The target is an HTH arsR-type domain-containing protein from the Bacteroidota/Chlorobiota group.

Target sequence: MNSDKILFKLHAEVCNSMGHPIRLETVHLLKEAELSFSEIAELIGVGKSTLARHLSLMVSNGIIIQRKEGVNVYYKIASPKITTACALMREVLIERLKSNIDIIPNVD

Starting nanobody, numbered sequentially along the chain: EVQLVESGGGLVQPGGSLRLSCAASGSLSSNGRMAWYRQAPGKGRELVAGISSLGITEYADSVKGRFTISRDNAKNTLYLQMNSLRPEDTAVYYCAFVRRDLERGKLITYWGQGTLVTVSS

Here is the predicted structure of the unmutated complex.
């Protein structure tokens, strides 16, 4: 078994699990606090069935951790390294857009 | 805190256009979601369009293809471009801002005062 080949495949699957605006915003929202399913849905503004599909993918790939408390479901980021990686990729994008002299709205 | 002031409402003929604005006292680039709601006489308040902190948009089916939500962080302003207006679009339009209150650990919504849009011949 070629461990490097398997690792690259798993790495690609993890990256794919974050490669969607809804999933990226979920990571952004969970940066500071654990949030309920309803809070995430309301802050992003997406339908509950759509959000459930995205969060399920993120849970299965180890990006977020699900916790059930009674009828409520909560999510937190699995590692702060994930939020750091997403933030770094956003910084790279912003730097590239600025060097192309595009008008960029204020970003955090 | 966040204060929201809507403007741009008025009387317009069917098929016309209006652009609503919502000026915020704070930064629109916060982690909050912004939205336009409307309330027609005798009806409840309904979502028209929303935009998340990172730019994900949502539209009510009745306005898809006719209305466009956007925001300008340099001016701290939320916009609603309303094209192809119909009499059914007549309502008071409200700006809303939803964010997590860190001290209370729950969401809080700020509302503007509303701006009237009338679509009639």
């Amino acid at each position: 078994m070629n461990s490097d080949k398997i690792l690259f495949k798993l790495h690609a699957e993890v990256c794919n699990s974050m490669g969607h605006p809804i999933r990226l915003e979920t990571v952004h929202l969970l940066k500071e606090a654990e949030l309920s399913f309803s809070e995430i849905a309301e802050l992003i503004g997406v339908g509950k069935s759509t959000l459930a599909r995205h969060l399920s993918l993120m849970v299965s790939n180890g990006i977020i951790i699900q916790r059930k408390e009674g009828v409520n479901v909560y999510y937190k980021i699995a590692s702060p390294k994930i939020t750091t990686a997403c933030a770094l990729m956003r910084e790279v994008l912003i730097e590239r857009l600025k060097s192309n002299i595009d008008i960029i709205p204020n970003v955090d | 805190e966040v204060q929201l002031v809507e403007s741009g409402g008025g009387l317009v003929q069917p098929g016309g256009s209006l652009r609503l604005s919502c000026a915020a006292s704070g930064s629109l680039s916060s982690n909050g979601r912004m939205a336009w709601y409307r309330q027609a006489p005798g009806k409840g308040r309904e979502l028209v369009a929303g935009i998340s902190s990172l730019g994900i948009t949502e539209y009510a089916d009745s306005v898809k293809g006719r209305f466009t939500i956007s925001r300008d962080n340099a001016k701290n302003t939320l916009y609603l471009q309303m094209n192809s207006l119909r009499p059914e679009d007549t309502a008071v339009y409200y700006c809303a801002f939803v964010r997590r209150d860190l001290e209370r650990g729950k969401l809080i919504t700020y509302w503007g005062q509303g701006t009237l849009v009338t679509v009639s011949s």

All structures and mutation effects here come from computational prediction, and none has been measured.

## Trial 1: N31S+S52Y+E58N

Binder N31 hydrogen-bonds to target H28, S52 hydrogen-bonds to target E25 beside I44, and E58 grazes target G45. Relative to the current lead, the starting nanobody, predicted binding deteriorates sharply. No reliable binding arrangement emerges. Tyrosine may be too bulky for serine's spot, but the three mutations can't be separated.

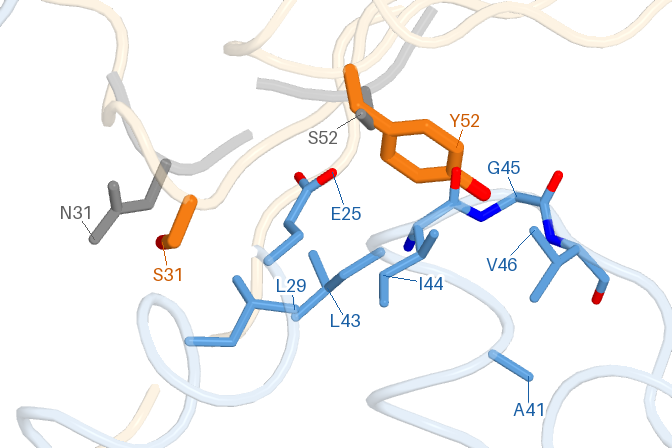
S52Y and N31S, overlaid on the lead's pose near target E25, L29 and I44, with old side chains gray, new ones orange and target residues blue. Only one of the repeated predictions is pictured each time, with dashes for its possible hydrogen bonds; the text follows the consensus of the predictions, so the two can differ.

## Trial 2: R100S

In the binder's CDR3, R100 lies against target L35 and forms a salt bridge with E39. With R100S in place, predicted binding is far weaker than for the current lead. The model cannot place the variant confidently, probably because serine is too short to reach either partner.

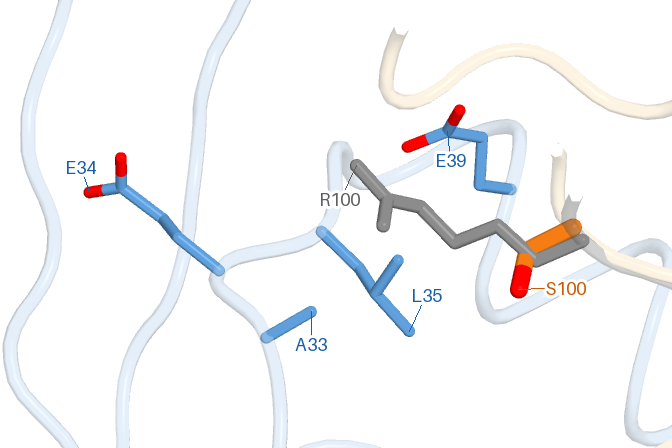
R100S near target L35 and E39.

## Trial 3: S29F

Binder S29, in CDR1, has no consistent contact with the target. The variant and the current lead are predicted to bind about equally. Phenylalanine finds no steady partner either, so its extra surface apparently goes unused. The lead keeps serine.

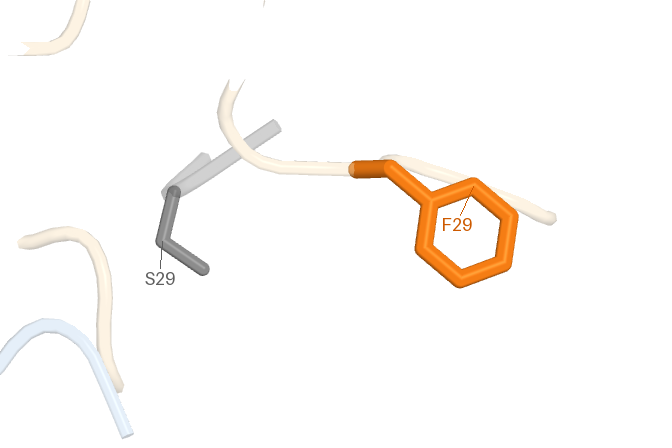
S29F, with the old binder overlaid on the new pose and no target residue close enough to draw.

## Trial 4: I56L

Binder I56, in CDR2, nestles against target P21, I22 and I44. Predicted binding with I56L worsens. Leucine keeps P21 and I22 but loses I44. Both side chains are hydrophobic and equal in size, so this patch seems to care where the branch sits.

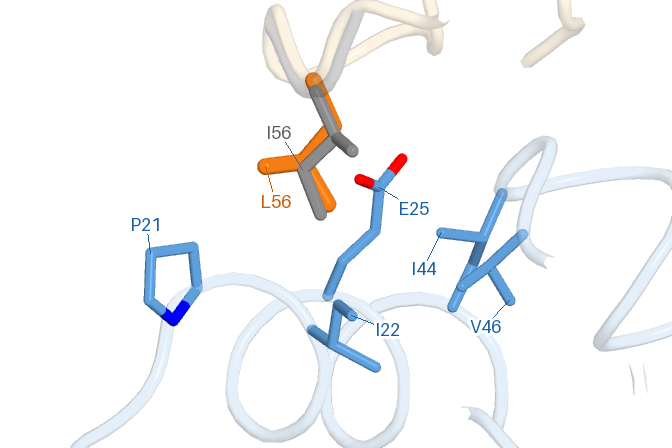
I56L near target P21, I22 and I44.

## Trial 5: R33Y

Binder R33, in CDR1, rests against target L43 and G45. Relative to the current lead, modelled binding deteriorates badly. The complex is too uncertain to read contacts from. A rigid ring may be unable to follow the surface as arginine's flexible chain does.

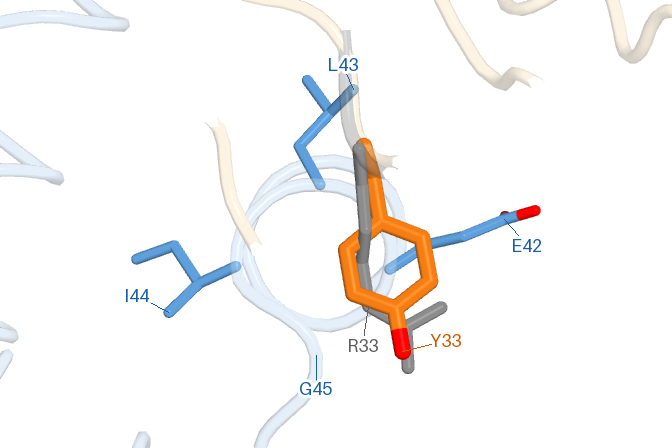
R33Y near target L43 and G45.

## Trial 6: L107Y

Binder L107, in CDR3, sits against target E39, E42 and L43. With L107Y in place, expected binding is much weaker than for the current lead, and the model settles on no clear arrangement. Leucine can cover the carbon stems of glutamates as well as L43, and tyrosine may overfill that space.

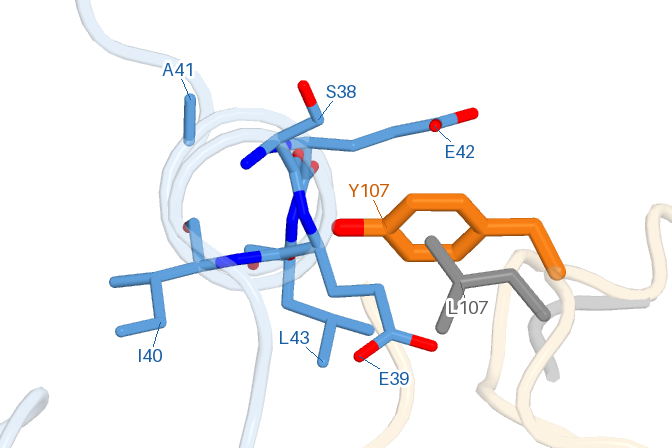
L107Y, overlaid on the lead's pose near target E39, E42 and L43.

## Trial 7: R33H+I56Y+R100K

These binder residues touch target L43 and G45 (R33), P21, I22 and I44 (I56), and L35 and E39 (R100). The variant is predicted to bind far more weakly than the current lead, with no dependable placement. Lysine preserves the charge at 100, but the accompanying mutations hide whether it could stand in for arginine.

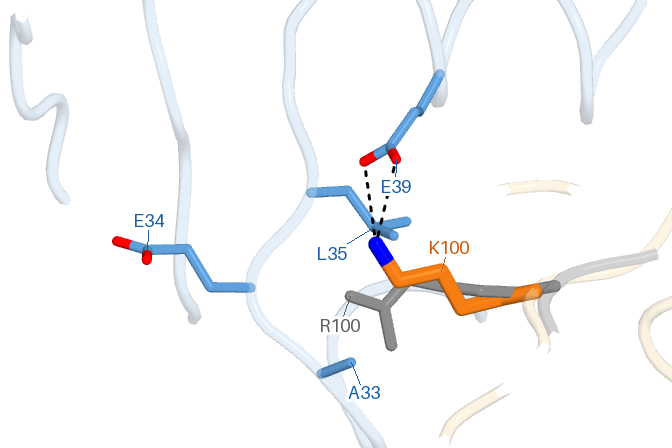
R100K near target L35 and E39.

## Trial 8: R33K+R100G+L107F

Binder R33 meets target L43 and G45, R100 meets L35 and E39, and L107 meets E39, E42 and L43. Predicted binding worsens greatly, and the docking becomes uncertain. Glycine removes even more than serine did at 100, which might be enough, though the other mutations could contribute.

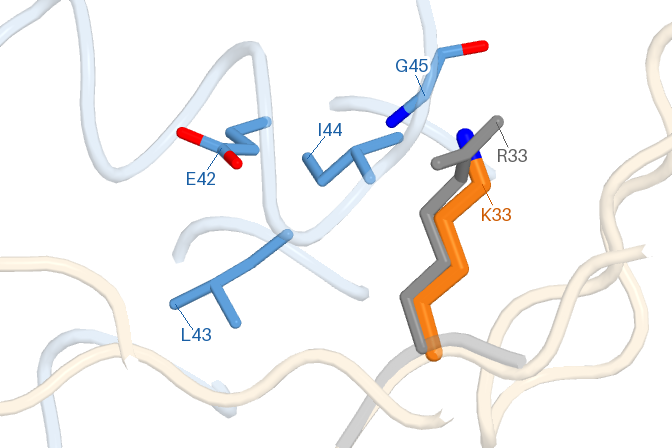
R33K, overlaid on the lead's pose near target L43 and G45.

## Trial 9: R33Y+R100H+L107R

The same binder positions change, all facing the target stretch from L35 to G45. Relative to the current lead, computed binding deteriorates steeply, leaving no trustworthy complex. R33Y did that alone, so little can be learned about the other two.

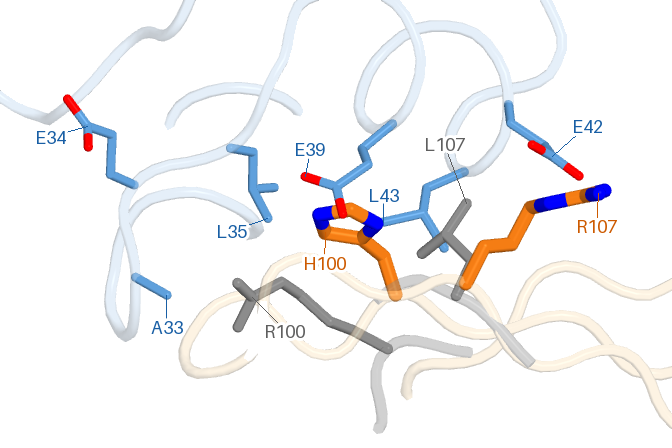
L107R and R100H, overlaid on the lead's pose near target L35, E39, E42 and L43.

## Trial 10: I56T

Binder I56 covers the nonpolar patch of target P21, I22 and I44. With I56T in place, predicted binding is far weaker than for the current lead, and the binder's position is unresolved. Threonine branches like isoleucine but is shorter and polar, suggesting that branching alone is insufficient.

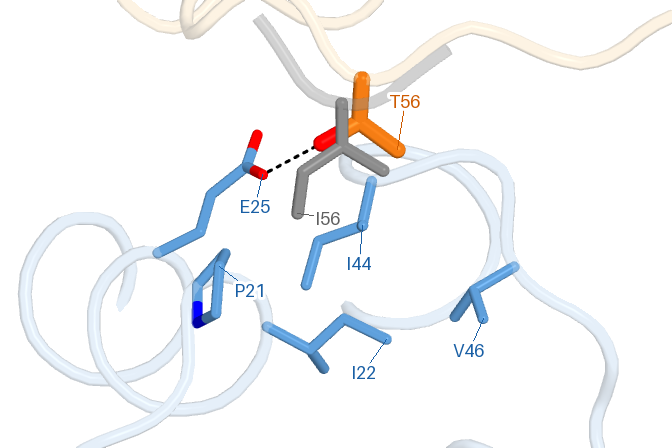
I56T near target P21, I22 and I44.

## Trial 11: I56W+K106R+L107I

Binder I56 contacts target P21, I22 and I44, K106 brushes target E39, and L107 contacts E39, E42 and L43. The variant is expected to bind much more weakly than the current lead, and no convincing complex forms. Tryptophan is a plausible suspect at a shape-sensitive position, but it isn't tested alone.

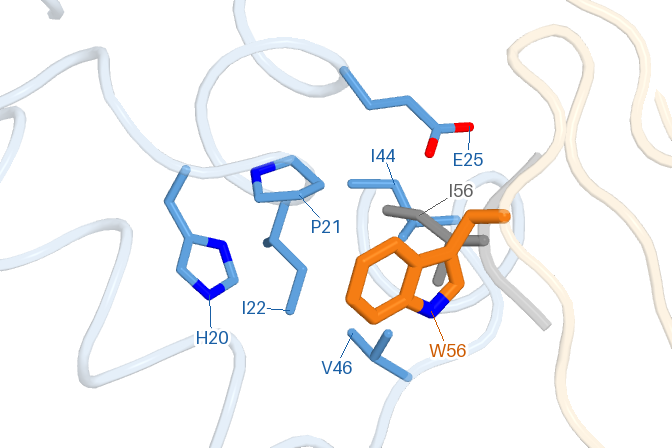
I56W near target P21, I22 and I44.

## Trial 12: N31S+L54V+R99Y

Binder N31 hydrogen-bonds to target H28, and R99 only skims target L43. Binder L54 leans on target E25 and H28 while its backbone hydrogen-bonds to E25. Predicted binding worsens severely, with no clear docking. The shorter side chains at 31 and 54 may leave H28 poorly covered, though R99Y could also matter.

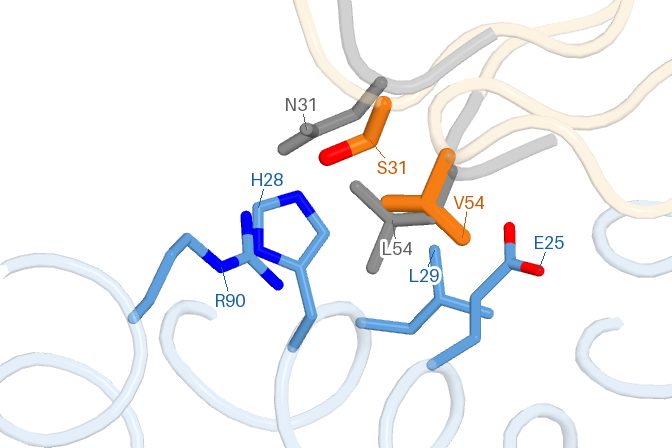
L54V and N31S near target E25, H28 and L29.

## Trial 13: N31T+R99E+R100Y

Binder N31 hydrogen-bonds to target H28, R99 lightly touches L43, and R100 pairs with E39 alongside L35. Relative to the current lead, predicted binding improves, and this variant becomes the lead.

T31 gives up the hydrogen bond but fits against target H28 and L29. E99 remains marginal, while Y100 spreads across target A33, L35 and E39. Broader nonpolar contact may outweigh the lost polar interactions, although no single mutation can take the credit. The salt bridge at 100 is evidently dispensable in this combination.

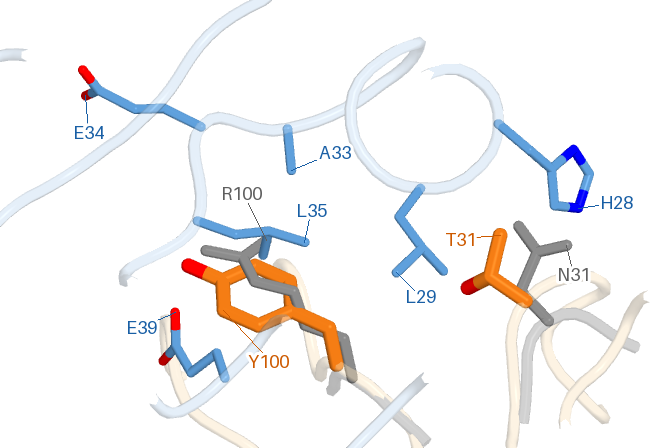
R100Y and N31T near target H28, L29, A33, L35 and E39.

## Trial 14: V98L

Binder V98, in CDR3, lies next to target E42. With V98L in place, predicted binding is about the same as for the current lead. Leucine reaches both E42 and L43, but the added contact brings no clear benefit, so valine stays.

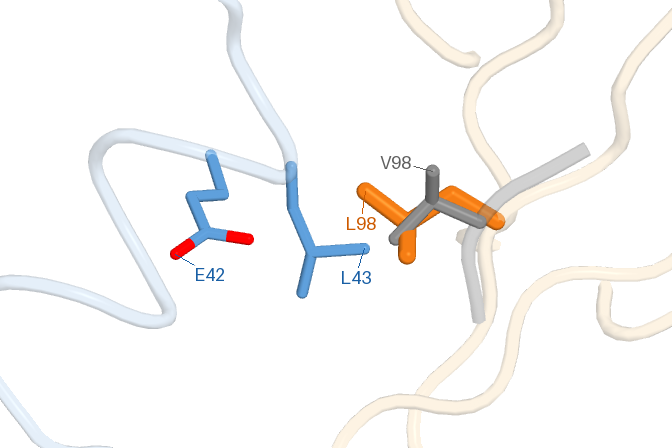
V98L near target E42 and L43.

## Trial 15: T31N+I56T+G105R

Binder T31 touches target H28 and L29, I56 covers P21, I22 and I44, and G105 grazes E39. The variant is predicted to bind far more weakly than the current lead.

N31 regains its hydrogen bond to target H28 and touches L29, R105 stays peripheral, and binder R33 gains a salt bridge with target E42. T56 hydrogen-bonds to target E25 and keeps I44 but loses P21 and I22. Meanwhile, binder S53 and L54 lose their hydrogen bonds to E25. Given trial 10, I56T is the likely cause, perhaps by uncovering the nonpolar patch and disturbing CDR2.

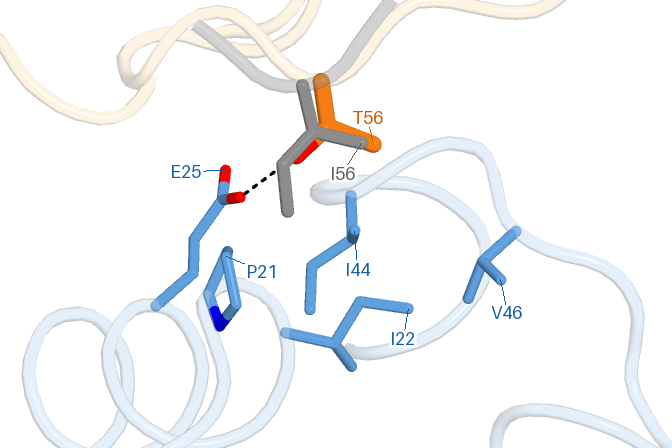
I56T near target P21, I22, E25 and I44.

## Trial 16: Y100L

Binder Y100 spans target A33, L35 and E39. Predicted binding with Y100L worsens relative to the current lead. Leucine retains only L35. Together with the arginine and serine results, this suggests the position needs reach and breadth beyond simple hydrophobicity.

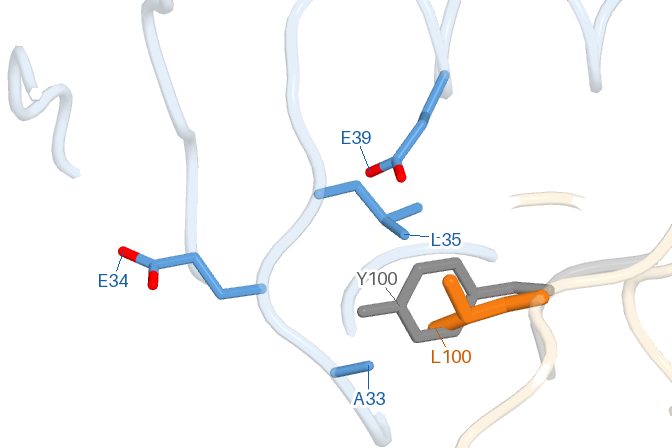
Y100L near target A33, L35 and E39.

## Trial 17: L54E

Binder L54 lies against target E25 and H28, with a backbone hydrogen bond to E25. Relative to the current lead, modelled binding deteriorates.

Glutamate still touches both, and adds a hydrogen bond to target H28 and a salt bridge with R90. However, the backbone bonds from binder positions 53 and 54 to E25 disappear. A negative charge beside E25 probably unsettles the loop more than the new interactions repay.

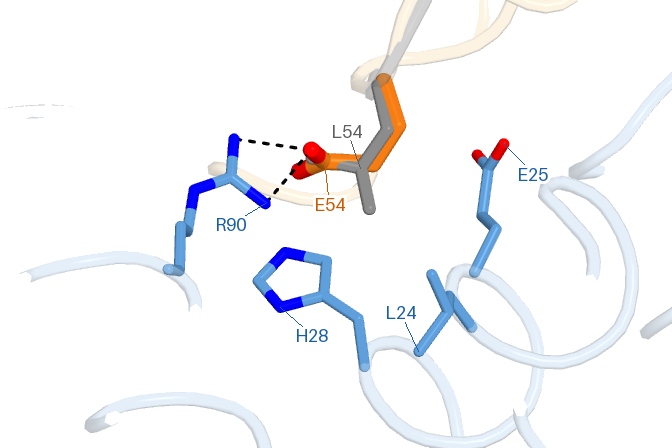
L54E near target E25, H28 and R90.

## Trial 18: S30D

Binder S30, in CDR1, makes only glancing contact with target H28. With S30D in place, predicted binding is stronger than for the current lead, and the mutation is carried forward. D30 forms a salt bridge with target K31 and a backbone hydrogen bond to H28. The gain likely comes from matching a nearby positive charge at a position with little to lose.

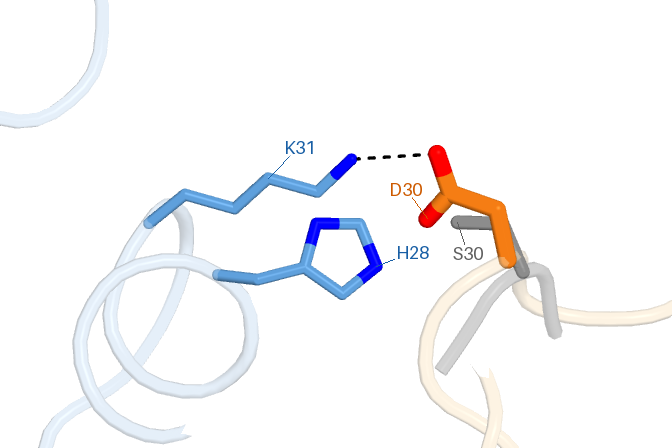
S30D near target H28 and K31.

## Trial 19: S52A+E58K+V98F

Binder S52 hydrogen-bonds to target E25 and touches I44, E58 now rests on target G45, and V98 skims E42 and L43. The variant is expected to bind far more weakly than the current lead and cannot be placed reliably. Alanine lacks the hydroxyl that can bond to E25, but the charge reversal or the larger ring could be responsible too.

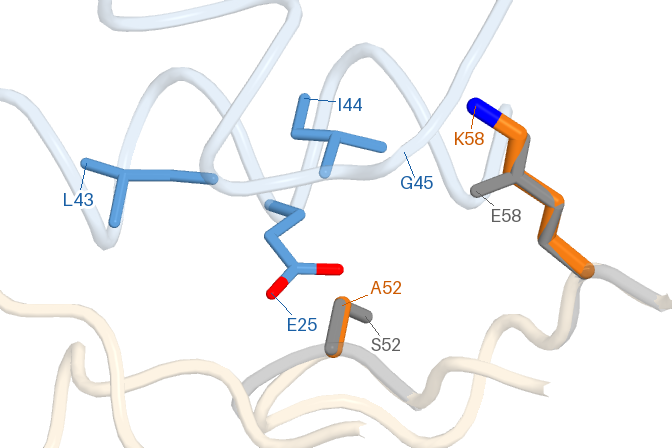
S52A and E58K, overlaid on the lead's pose near target E25, I44 and G45.

## The resulting design

The best design overall is the trial 18 variant, carrying S30D+N31T+R99E+R100Y. It is predicted to bind far better than the starting nanobody, with a confidently modelled interface.

Final sequence: EVQLVESGGGLVQPGGSLRLSCAASGSLSDTGRMAWYRQAPGKGRELVAGISSLGITEYADSVKGRFTISRDNAKNTLYLQMNSLRPEDTAVYYCAFVEYDLERGKLITYWGQGTLVTVSS

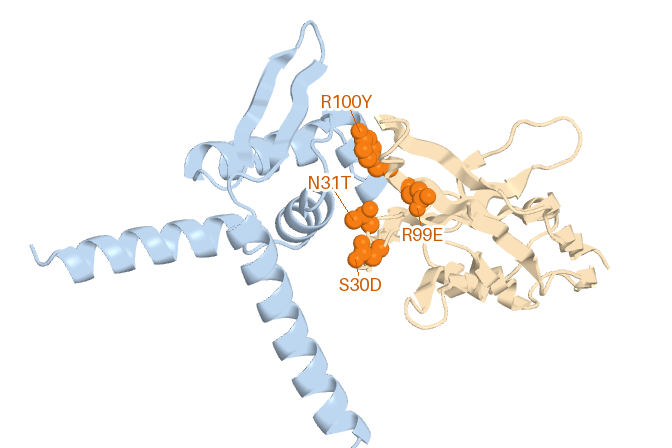
The whole final complex, with the target pale blue, the binder pale orange and side chains that differ from the start as orange spheres.

## What this target wants

The predictions favor a CDR2 that holds target E25 through hydrogen bonds from binder S52, S53 and the L54 backbone. Leucine is preferred over glutamate at 54, and isoleucine at 56 best suits the target's P21, I22 and I44 patch among the residues tried.

In CDR1, they favor aspartate at 30 opposite target K31, and arginine at 33 against L43 and G45. Threonine at 31 fits target H28 and L29, though its own contribution is untested. In CDR3, they favor a broad tyrosine at 100 across target A33, L35 and E39, and leucine at 107 against E39, E42 and L43.

The changes to avoid, by these predictions, are leucine or threonine at binder position 56, serine or leucine at 100, tyrosine at 33 or 107, and new polar contacts that cost the hydrogen bonds to target E25. Extra bulk at 29 or 98 offers no predicted gain.